# A nanobody against a Synechococcus DXP reductoisomerase C-terminal domain-containing protein

The target is a DXP reductoisomerase C-terminal domain-containing protein from an unclassified Synechococcus.

Target sequence: MGLAAAGRQGGTMPAVLNAANEQTVDLFLEEHIHFLDIPRLIERTCDQHRQDWRGAPDLELVLQVDGWARQRVGELQVGPSTDSSAHPL

Starting nanobody, numbered sequentially along the chain: QVQLQESGGGLVQAGGSLRLSCKASGITVSTYLMTWYRQAPGKERELVALILTGGSTFTVDSVKGRFTISRDNVQNTVYLEMNNLKPEDTAVYYCNAWHSRTGADYWGQGTQVTVSS

Predicted structure:
Amino acid sequence: MGLAAAGRQGGTMPAVLNAANEQTVDLFLEEHIHFLDIPRLIERTCDQHRQDWRGAPDLELVLQVDGWARQRVGELQVGPSTDSSAHPL
Amino acid sequence: QVQLQESGGGLVQAGGSLRLSCKASGITVSTYLMTWYRQAPGKERELVALILTGGSTFTVDSVKGRFTISRDNVQNTVYLEMNNLKPEDTAVYYCNAWHSRTGADYWGQGTQVTVSS
């Protein structure tokens, strides 16, 4: 269930998807990430938004989740990875 | 039964500070999208600040640097710390709790904030 399904979910998800897509493409063009990182980072960002998803959002909420998604992509590409050992906390 | 109870409003001089509280019962605030809204007379209700389930916080540009939202999971309470208040901040402030999985949507009764010049 990939990026197309996230876009069809409605509510705040299309804004998160679009913002993450724009941010990852920018990072790719600036040579901070590889091409295959684009869909991976978008999917992780959308997955993390699911707990905060809201239907019929007002405009201000849309703007805030857009900003969150852009920030989150940046954090995910430089932040902690899943390369921790098989003994996570 | 779910209740959100706002408190901490009142009359304050411009430049002053207030801290609003939203105490919840019947839900656990850390699993909800918690938002402060405000509504001035004759105006539409507007979003002021929110805190995501993961703890990230956001405030709208008109209050950025002056208002801070926070959450205390032990007290099951969300706060709005308001500094350098201005007359245009005069409004009824409402706490909202939204659950993404169930669609549950709870509102408090509101607390009045009045900022005199």

All structures and outcomes here are computed rather than measured, each effect coming from a comparison of predicted interfaces.

## Round 1

With isoleucine in place of Phe58 and tyrosine in place of Trp98, the binder's predicted interaction gains greatly in strength over the starting design.

In CDR2, Ile58 lies against the target's helical Gln64 and Trp68, as phenylalanine did. In CDR3, Tyr98 keeps a ring against target Arg54, but the hydrogen bond moves from the backbone of target Trp53 to that of Gly55. Tyrosine may suit this loop better, although neither substitution is tested alone. Both enter the baseline.

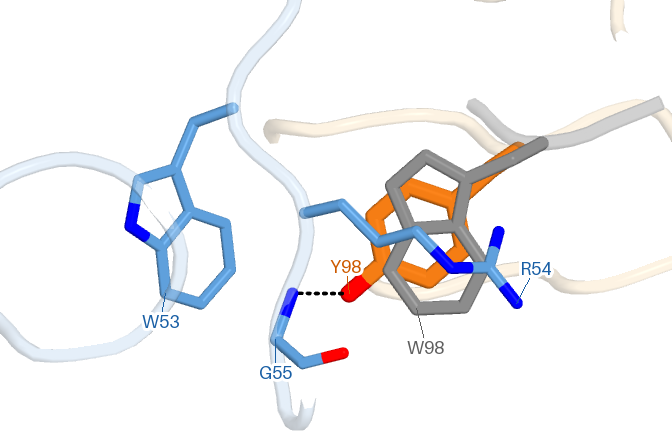
Tyrosine in place of Trp98, with the old side chain gray, the new one orange, and target Trp53, Arg54 and Gly55 blue. These views use one predicted model apiece and draw its polar contacts as dashes; the discussion ignores those that don't recur across predictions.

## Round 2

With tyrosine in place of Leu33 and glycine in place of Ile58, the binder is predicted to engage far less strongly than the baseline.

Leu33, in CDR1, only grazes target Asp52 and Arg54. Glycine removes the side chain that meets target Gln64 and Trp68, a plausible cost, but the variant cannot be placed reliably. The baseline stands.

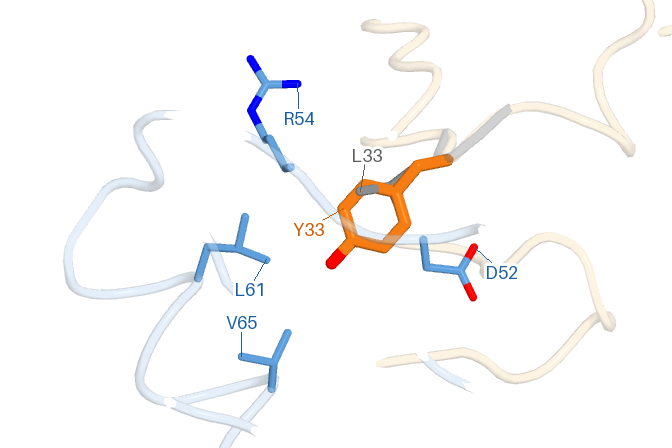
Tyrosine in place of Leu33, overlaid on the baseline pose near target Asp52, Arg54, Leu61 and Val65.

## Round 3

The variant with isoleucine in place of Leu33 and serine in place of Asp105 is modelled as sharply affinity-lowering.

Binder Asp105 forms a salt bridge with target Arg54, which neutral serine cannot do. That loss may matter, though no dependable pose emerges to confirm it. Neither substitution is kept.

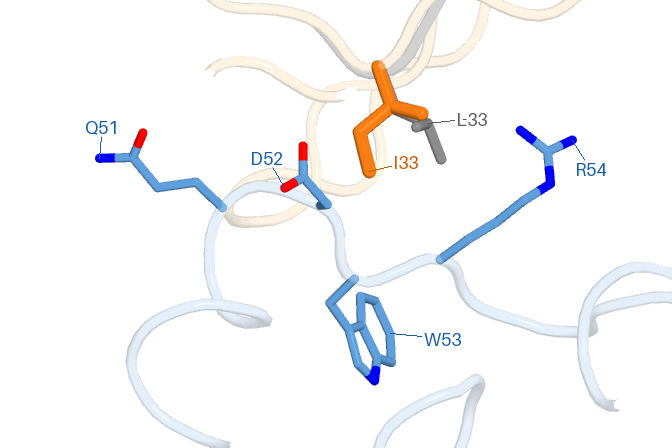
Isoleucine in place of Leu33, overlaid on the baseline pose beside target Gln51 to Arg54.

## Round 4

With tyrosine in place of Ile58 and valine in place of Ser100, the computed interaction loses much of the baseline's strength.

Binder Ser100 hydrogen-bonds to the backbone of target Arg50 and Gln51, and valine has no hydroxyl to offer there. Tyrosine adds bulk opposite target Gln64 and Trp68. The variant's pose is too uncertain to show which matters, and both are dropped.

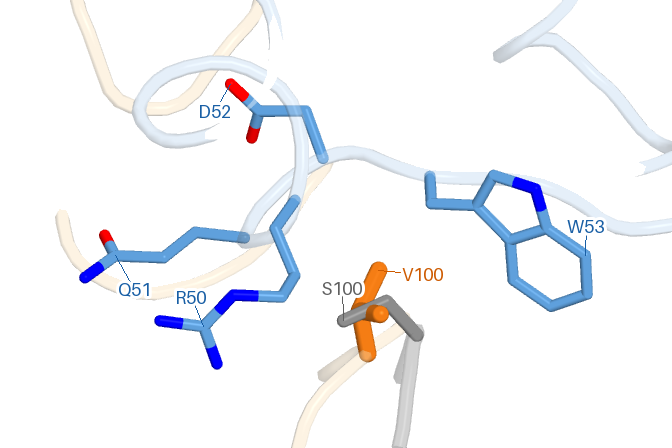
Valine in place of Ser100, beside target Arg50 to Trp53.

## Round 5

Given asparagine in place of Leu33 and valine in place of Thr53, the binder is expected to engage far more weakly than the baseline.

Binder Thr53 rests against target Gln51 and Asp52 and hydrogen-bonds to the latter. Valine copies its shape without the hydroxyl, a possible liability beside a carboxylate, but the new contacts cannot be established. The baseline is unchanged.

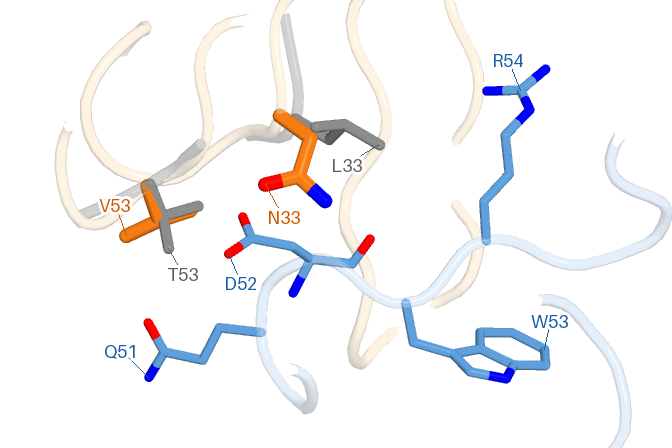
Valine in place of Thr53 and asparagine in place of Leu33, overlaid on the baseline pose near target Gln51 to Arg54.

## Round 6

Alanine in place of the binder's Gly54 is predicted to be affinity-enhancing.

Neither residue touches the target consistently, so contacts do not explain the gain. Alanine permits fewer backbone conformations and may steady CDR2. It joins the baseline.

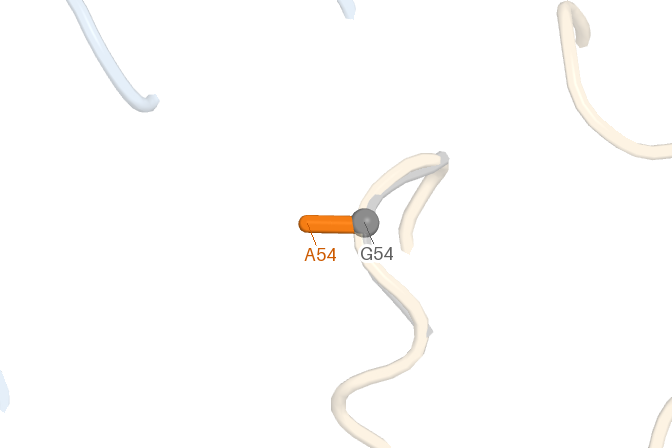
Alanine in place of Gly54, with no target residue near enough to draw.

## Round 7

With threonine in place of Ser56 and arginine in place of Ile58, the modelled interaction gains strength over the baseline.

Binder Ser56 had no lasting partner, whereas Thr56 meets target Trp68. Arg58 retains isoleucine's packing against target Gln64 and Trp68, extends it to Gly67, and hydrogen-bonds to Gln71 and to both side chain and backbone of Gln64. Its aliphatic stem and polar tip appear well matched to a helix displaying both a ring and amides. Binder Leu50 also gains contact with target Gln64. The substitutions share the credit and are carried forward.

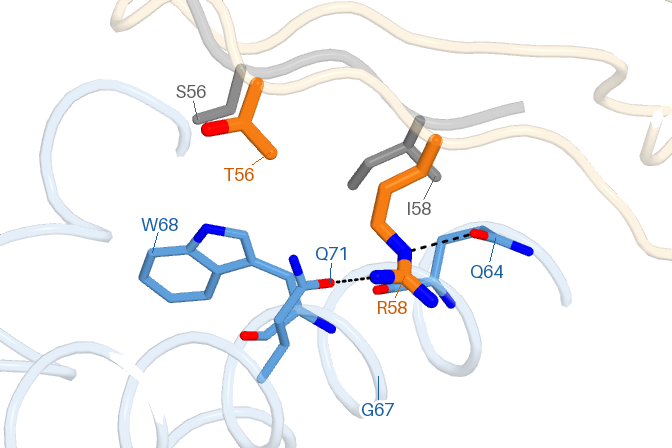
Arginine in place of Ile58 and threonine in place of Ser56, with target Gln64, Gly67, Trp68 and Gln71.

## Round 8

With isoleucine in place of Leu50 and threonine in place of Ser100, the binder is predicted to hold the target far less strongly than the baseline does.

Ile50 gives up leucine's contact with target Gln64 and merely brushes Leu61. Thr100 bonds to the backbone of target Trp53 instead of Arg50 and Gln51. Both new side chains branch close to the backbone, which may spoil the fit. Neither is retained.

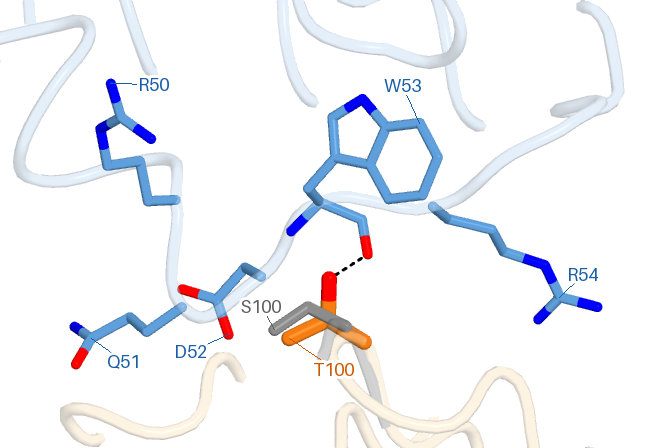
Threonine in place of Ser100, beside target Arg50 to Arg54.

## Round 9

The variant with isoleucine in place of Ala54 and phenylalanine in place of Tyr98 is computed to be affinity-lowering.

Ile54 reaches target Trp68, which alanine did not. Phe98 still lies against target Arg54 but loses the bond to the Gly55 backbone. This suggests a role for the tyrosine hydroxyl without isolating it. The baseline stays.

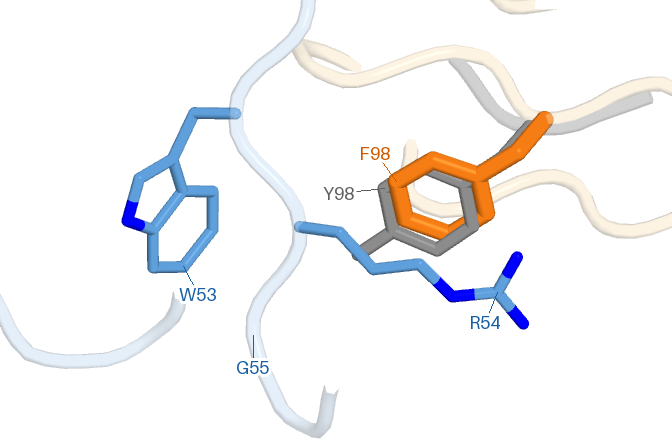
Phenylalanine in place of Tyr98, with target Trp53, Arg54 and Gly55.

## Round 10

With threonine in place of Leu50 and serine in place of Asn96, the predicted interaction weakens greatly against the baseline.

Binder Leu50 packs against target Gln64, and binder Asn96 hydrogen-bonds to target Arg54. Neither replacement maintains a contact, probably because both are too short. They are discarded.

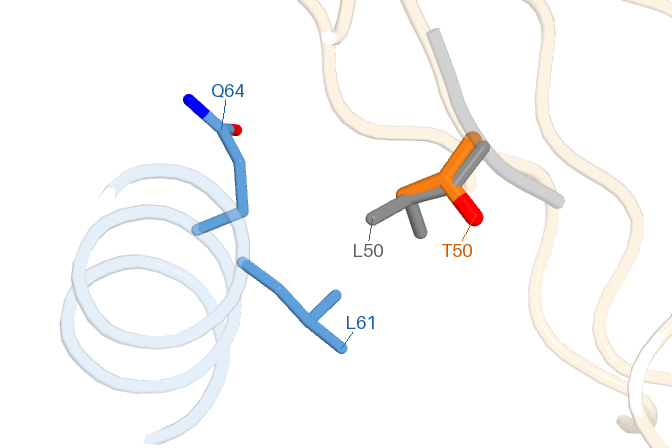
Threonine in place of Leu50, near target Leu61 and Gln64.

## Round 11

With tyrosine in place of Thr59, the binder is expected to engage about as strongly as the baseline.

Threonine scarcely reaches target Gln64. Tyr59 hydrogen-bonds to it through the binder's backbone, so the ring itself seems to add little. The baseline keeps threonine.

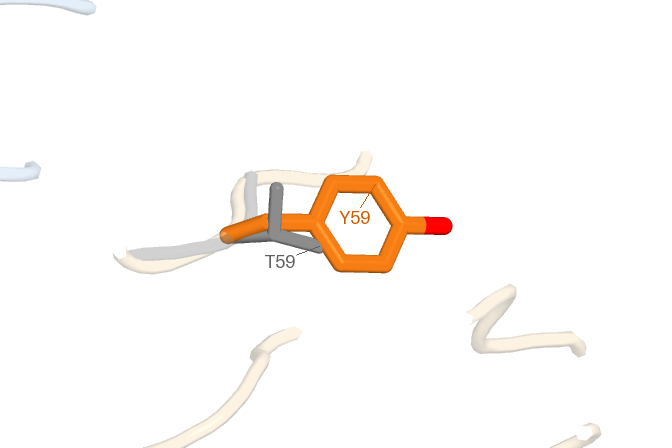
Tyrosine in place of Thr59, with no target residue near enough to draw.

## Round 12

Glutamate in place of the binder's Tyr98 is modelled as strongly affinity-lowering.

Glu98 packs against target Arg54 and forms a salt bridge with it. However, the pose shifts, the bond to target Gly55 disappears, and binder Asp105 loses its own bridge to Arg54. The new charge pair apparently just displaces an existing one, at the cost of the ring and hydroxyl. Tyr98 stays.

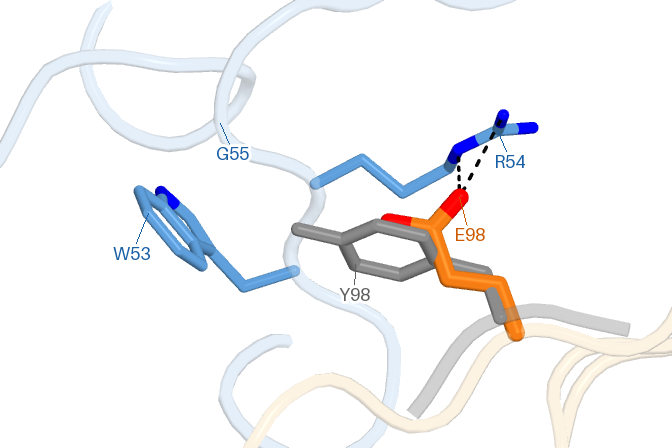
Glutamate in place of Tyr98, with target Trp53, Arg54 and Gly55.

## Round 13

With isoleucine in place of Thr53 and phenylalanine in place of Arg58, the computed interaction falls far below the baseline in strength.

Ile53 keeps its backbone bond to target Asp52 but lacks threonine's side-chain bonds to Gln51 and Asp52. Phe58 covers target Gln64 and Trp68 with none of arginine's hydrogen bonds. Packing alone seems insufficient for these polar partners, and the pair is set aside.

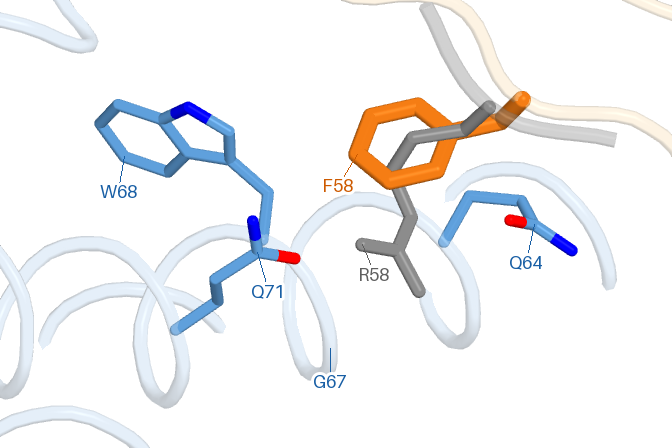
Phenylalanine in place of Arg58, with target Gln64, Gly67, Trp68 and Gln71.

## Round 14

Given valine in place of Leu52 and lysine in place of Tyr98, the binder is predicted to engage much less strongly than the baseline.

Binder Leu52 spans target Asp52 and Trp68. The variant docks differently, with Val52 against target Arg70 and Gln71 and Lys98 lacking a stable partner. Repulsion between lysine and target Arg54 may disfavor the original arrangement, as may valine's shorter reach. Neither is adopted.

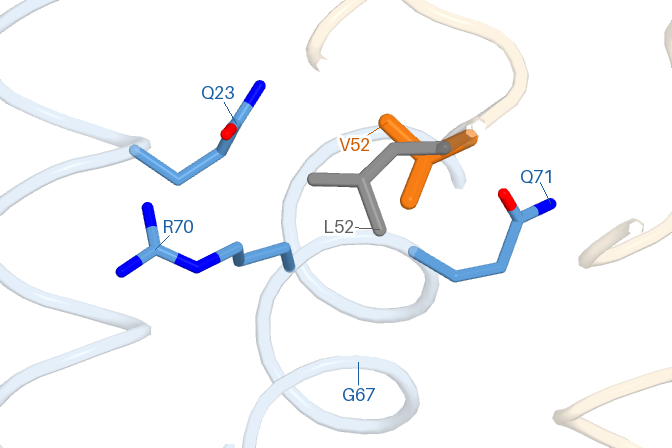
Valine in place of Leu52, with the old binder overlaid on the new pose near target Gln23, Gly67, Arg70 and Gln71.

## Round 15

The variant with threonine in place of Leu50 and aspartate in place of Tyr98 is computed to lower affinity greatly.

It removes the leucine that meets target Gln64 and the ring that lies against target Arg54. Either loss could contribute, but no trustworthy pose is available. The baseline holds.

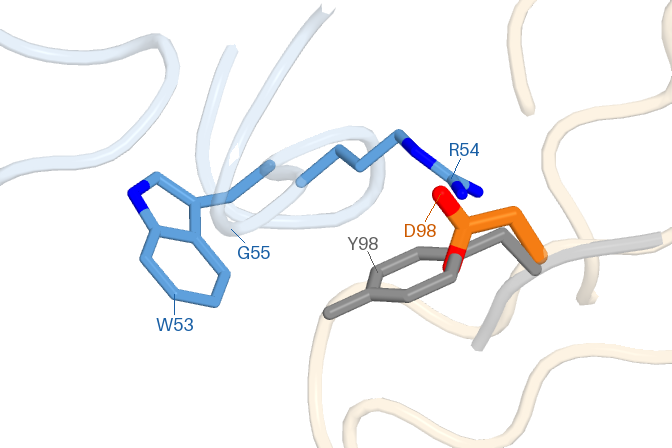
Aspartate in place of Tyr98, overlaid on the baseline pose beside target Trp53, Arg54 and Gly55.

## Round 16

With glutamate in place of Leu33 and tyrosine in place of Asn96, the modelled interaction loses a great deal of strength against the baseline.

Both positions leave target Arg54 as the binder takes another pose. Glu33 forms a salt bridge with target Arg44 but sits near the like-charged Glu43, while Tyr96 rests on target Pro80. These contacts apparently cannot replace the original ones, and the variant is dropped.

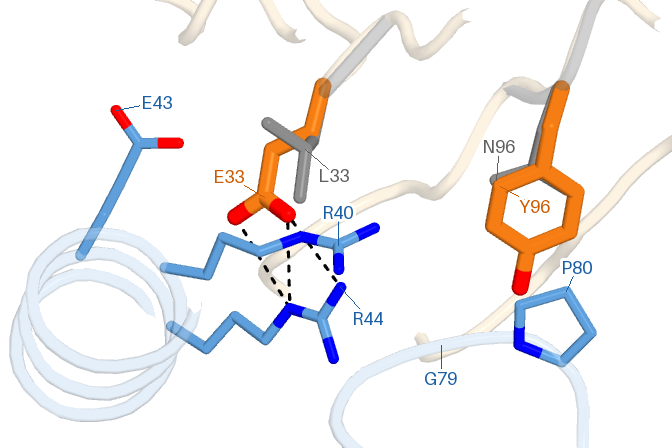
Glutamate in place of Leu33 and tyrosine in place of Asn96, with the old binder overlaid on the new pose near target Glu43, Arg44 and Pro80.

## Round 17

With tyrosine in place of Leu52 and methionine in place of Thr56, the binder is expected to engage less strongly than the baseline.

Both positions keep their partners, while Tyr52 adds a hydrogen bond to target His49 and Met56 reaches target Gln71. Binder Thr53 stops packing against target Gln51, but the contacts do not clearly explain the decline. Neither substitution is kept.

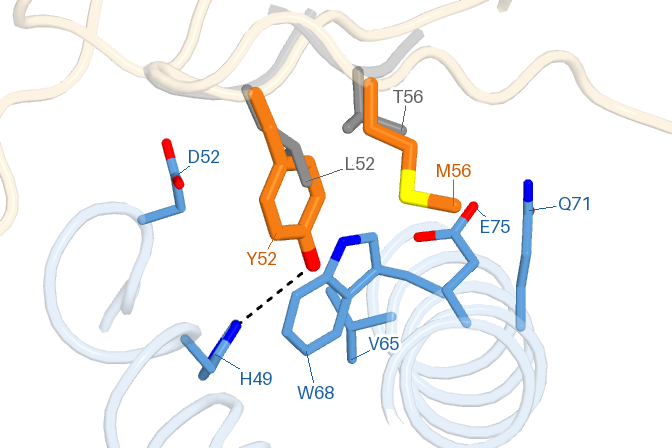
Tyrosine in place of Leu52 and methionine in place of Thr56, with target His49, Asp52, Trp68 and Gln71.

## The resulting design

The best design combines Ala54, Thr56, Arg58 and Tyr98, from rounds 1, 6 and 7. It has a confidently modelled interface and is predicted to bind far more strongly than the starting nanobody.

Final sequence: QVQLQESGGGLVQAGGSLRLSCKASGITVSTYLMTWYRQAPGKERELVALILTAGTTRTVDSVKGRFTISRDNVQNTVYLEMNNLKPEDTAVYYCNAYHSRTGADYWGQGTQVTVSS

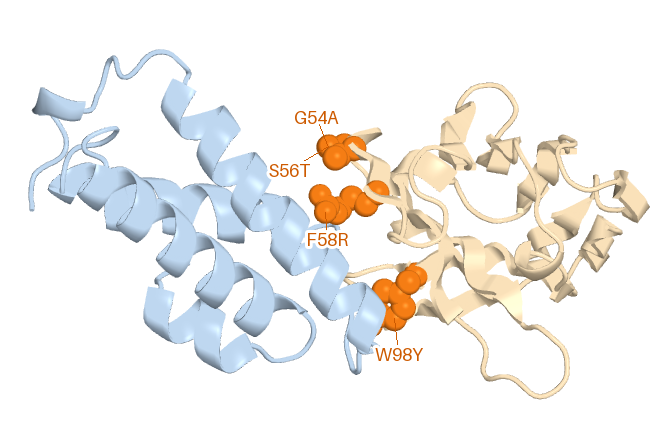
The final complex, with the target pale blue, the binder pale orange, and side chains that differ from the start as orange spheres.

## What this target wants from a binder

Along the target's Arg50 to Gly55 stretch, the predictions favor precisely placed polar groups. Binder Thr53 and Ser100 supply small hydroxyl-bearing side chains. Target Arg54 is met by the binder's Asn96 amide, Asp105 carboxylate and Tyr98 ring, and that tyrosine also bonds to the target backbone.

On the target helix bearing Gln64, Trp68 and Gln71, they favor packing combined with hydrogen bonding: binder Leu50, Leu52 and Thr56 alongside Arg58. Alanine is preferred to glycine at binder position 54, despite making no lasting contact. Framework residues Tyr37, Leu47 and Val60 cover target Asp58, Glu60 and Leu61 and remain untested.

The predictions disfavor charged residues at binder position 98, shorter or β-branched residues at 50, and hydrophobic replacements for the hydrogen-bonding side chains. Most of this evidence comes from paired substitutions, so individual assignments are tentative. A new contact is best judged together with the contacts it displaces.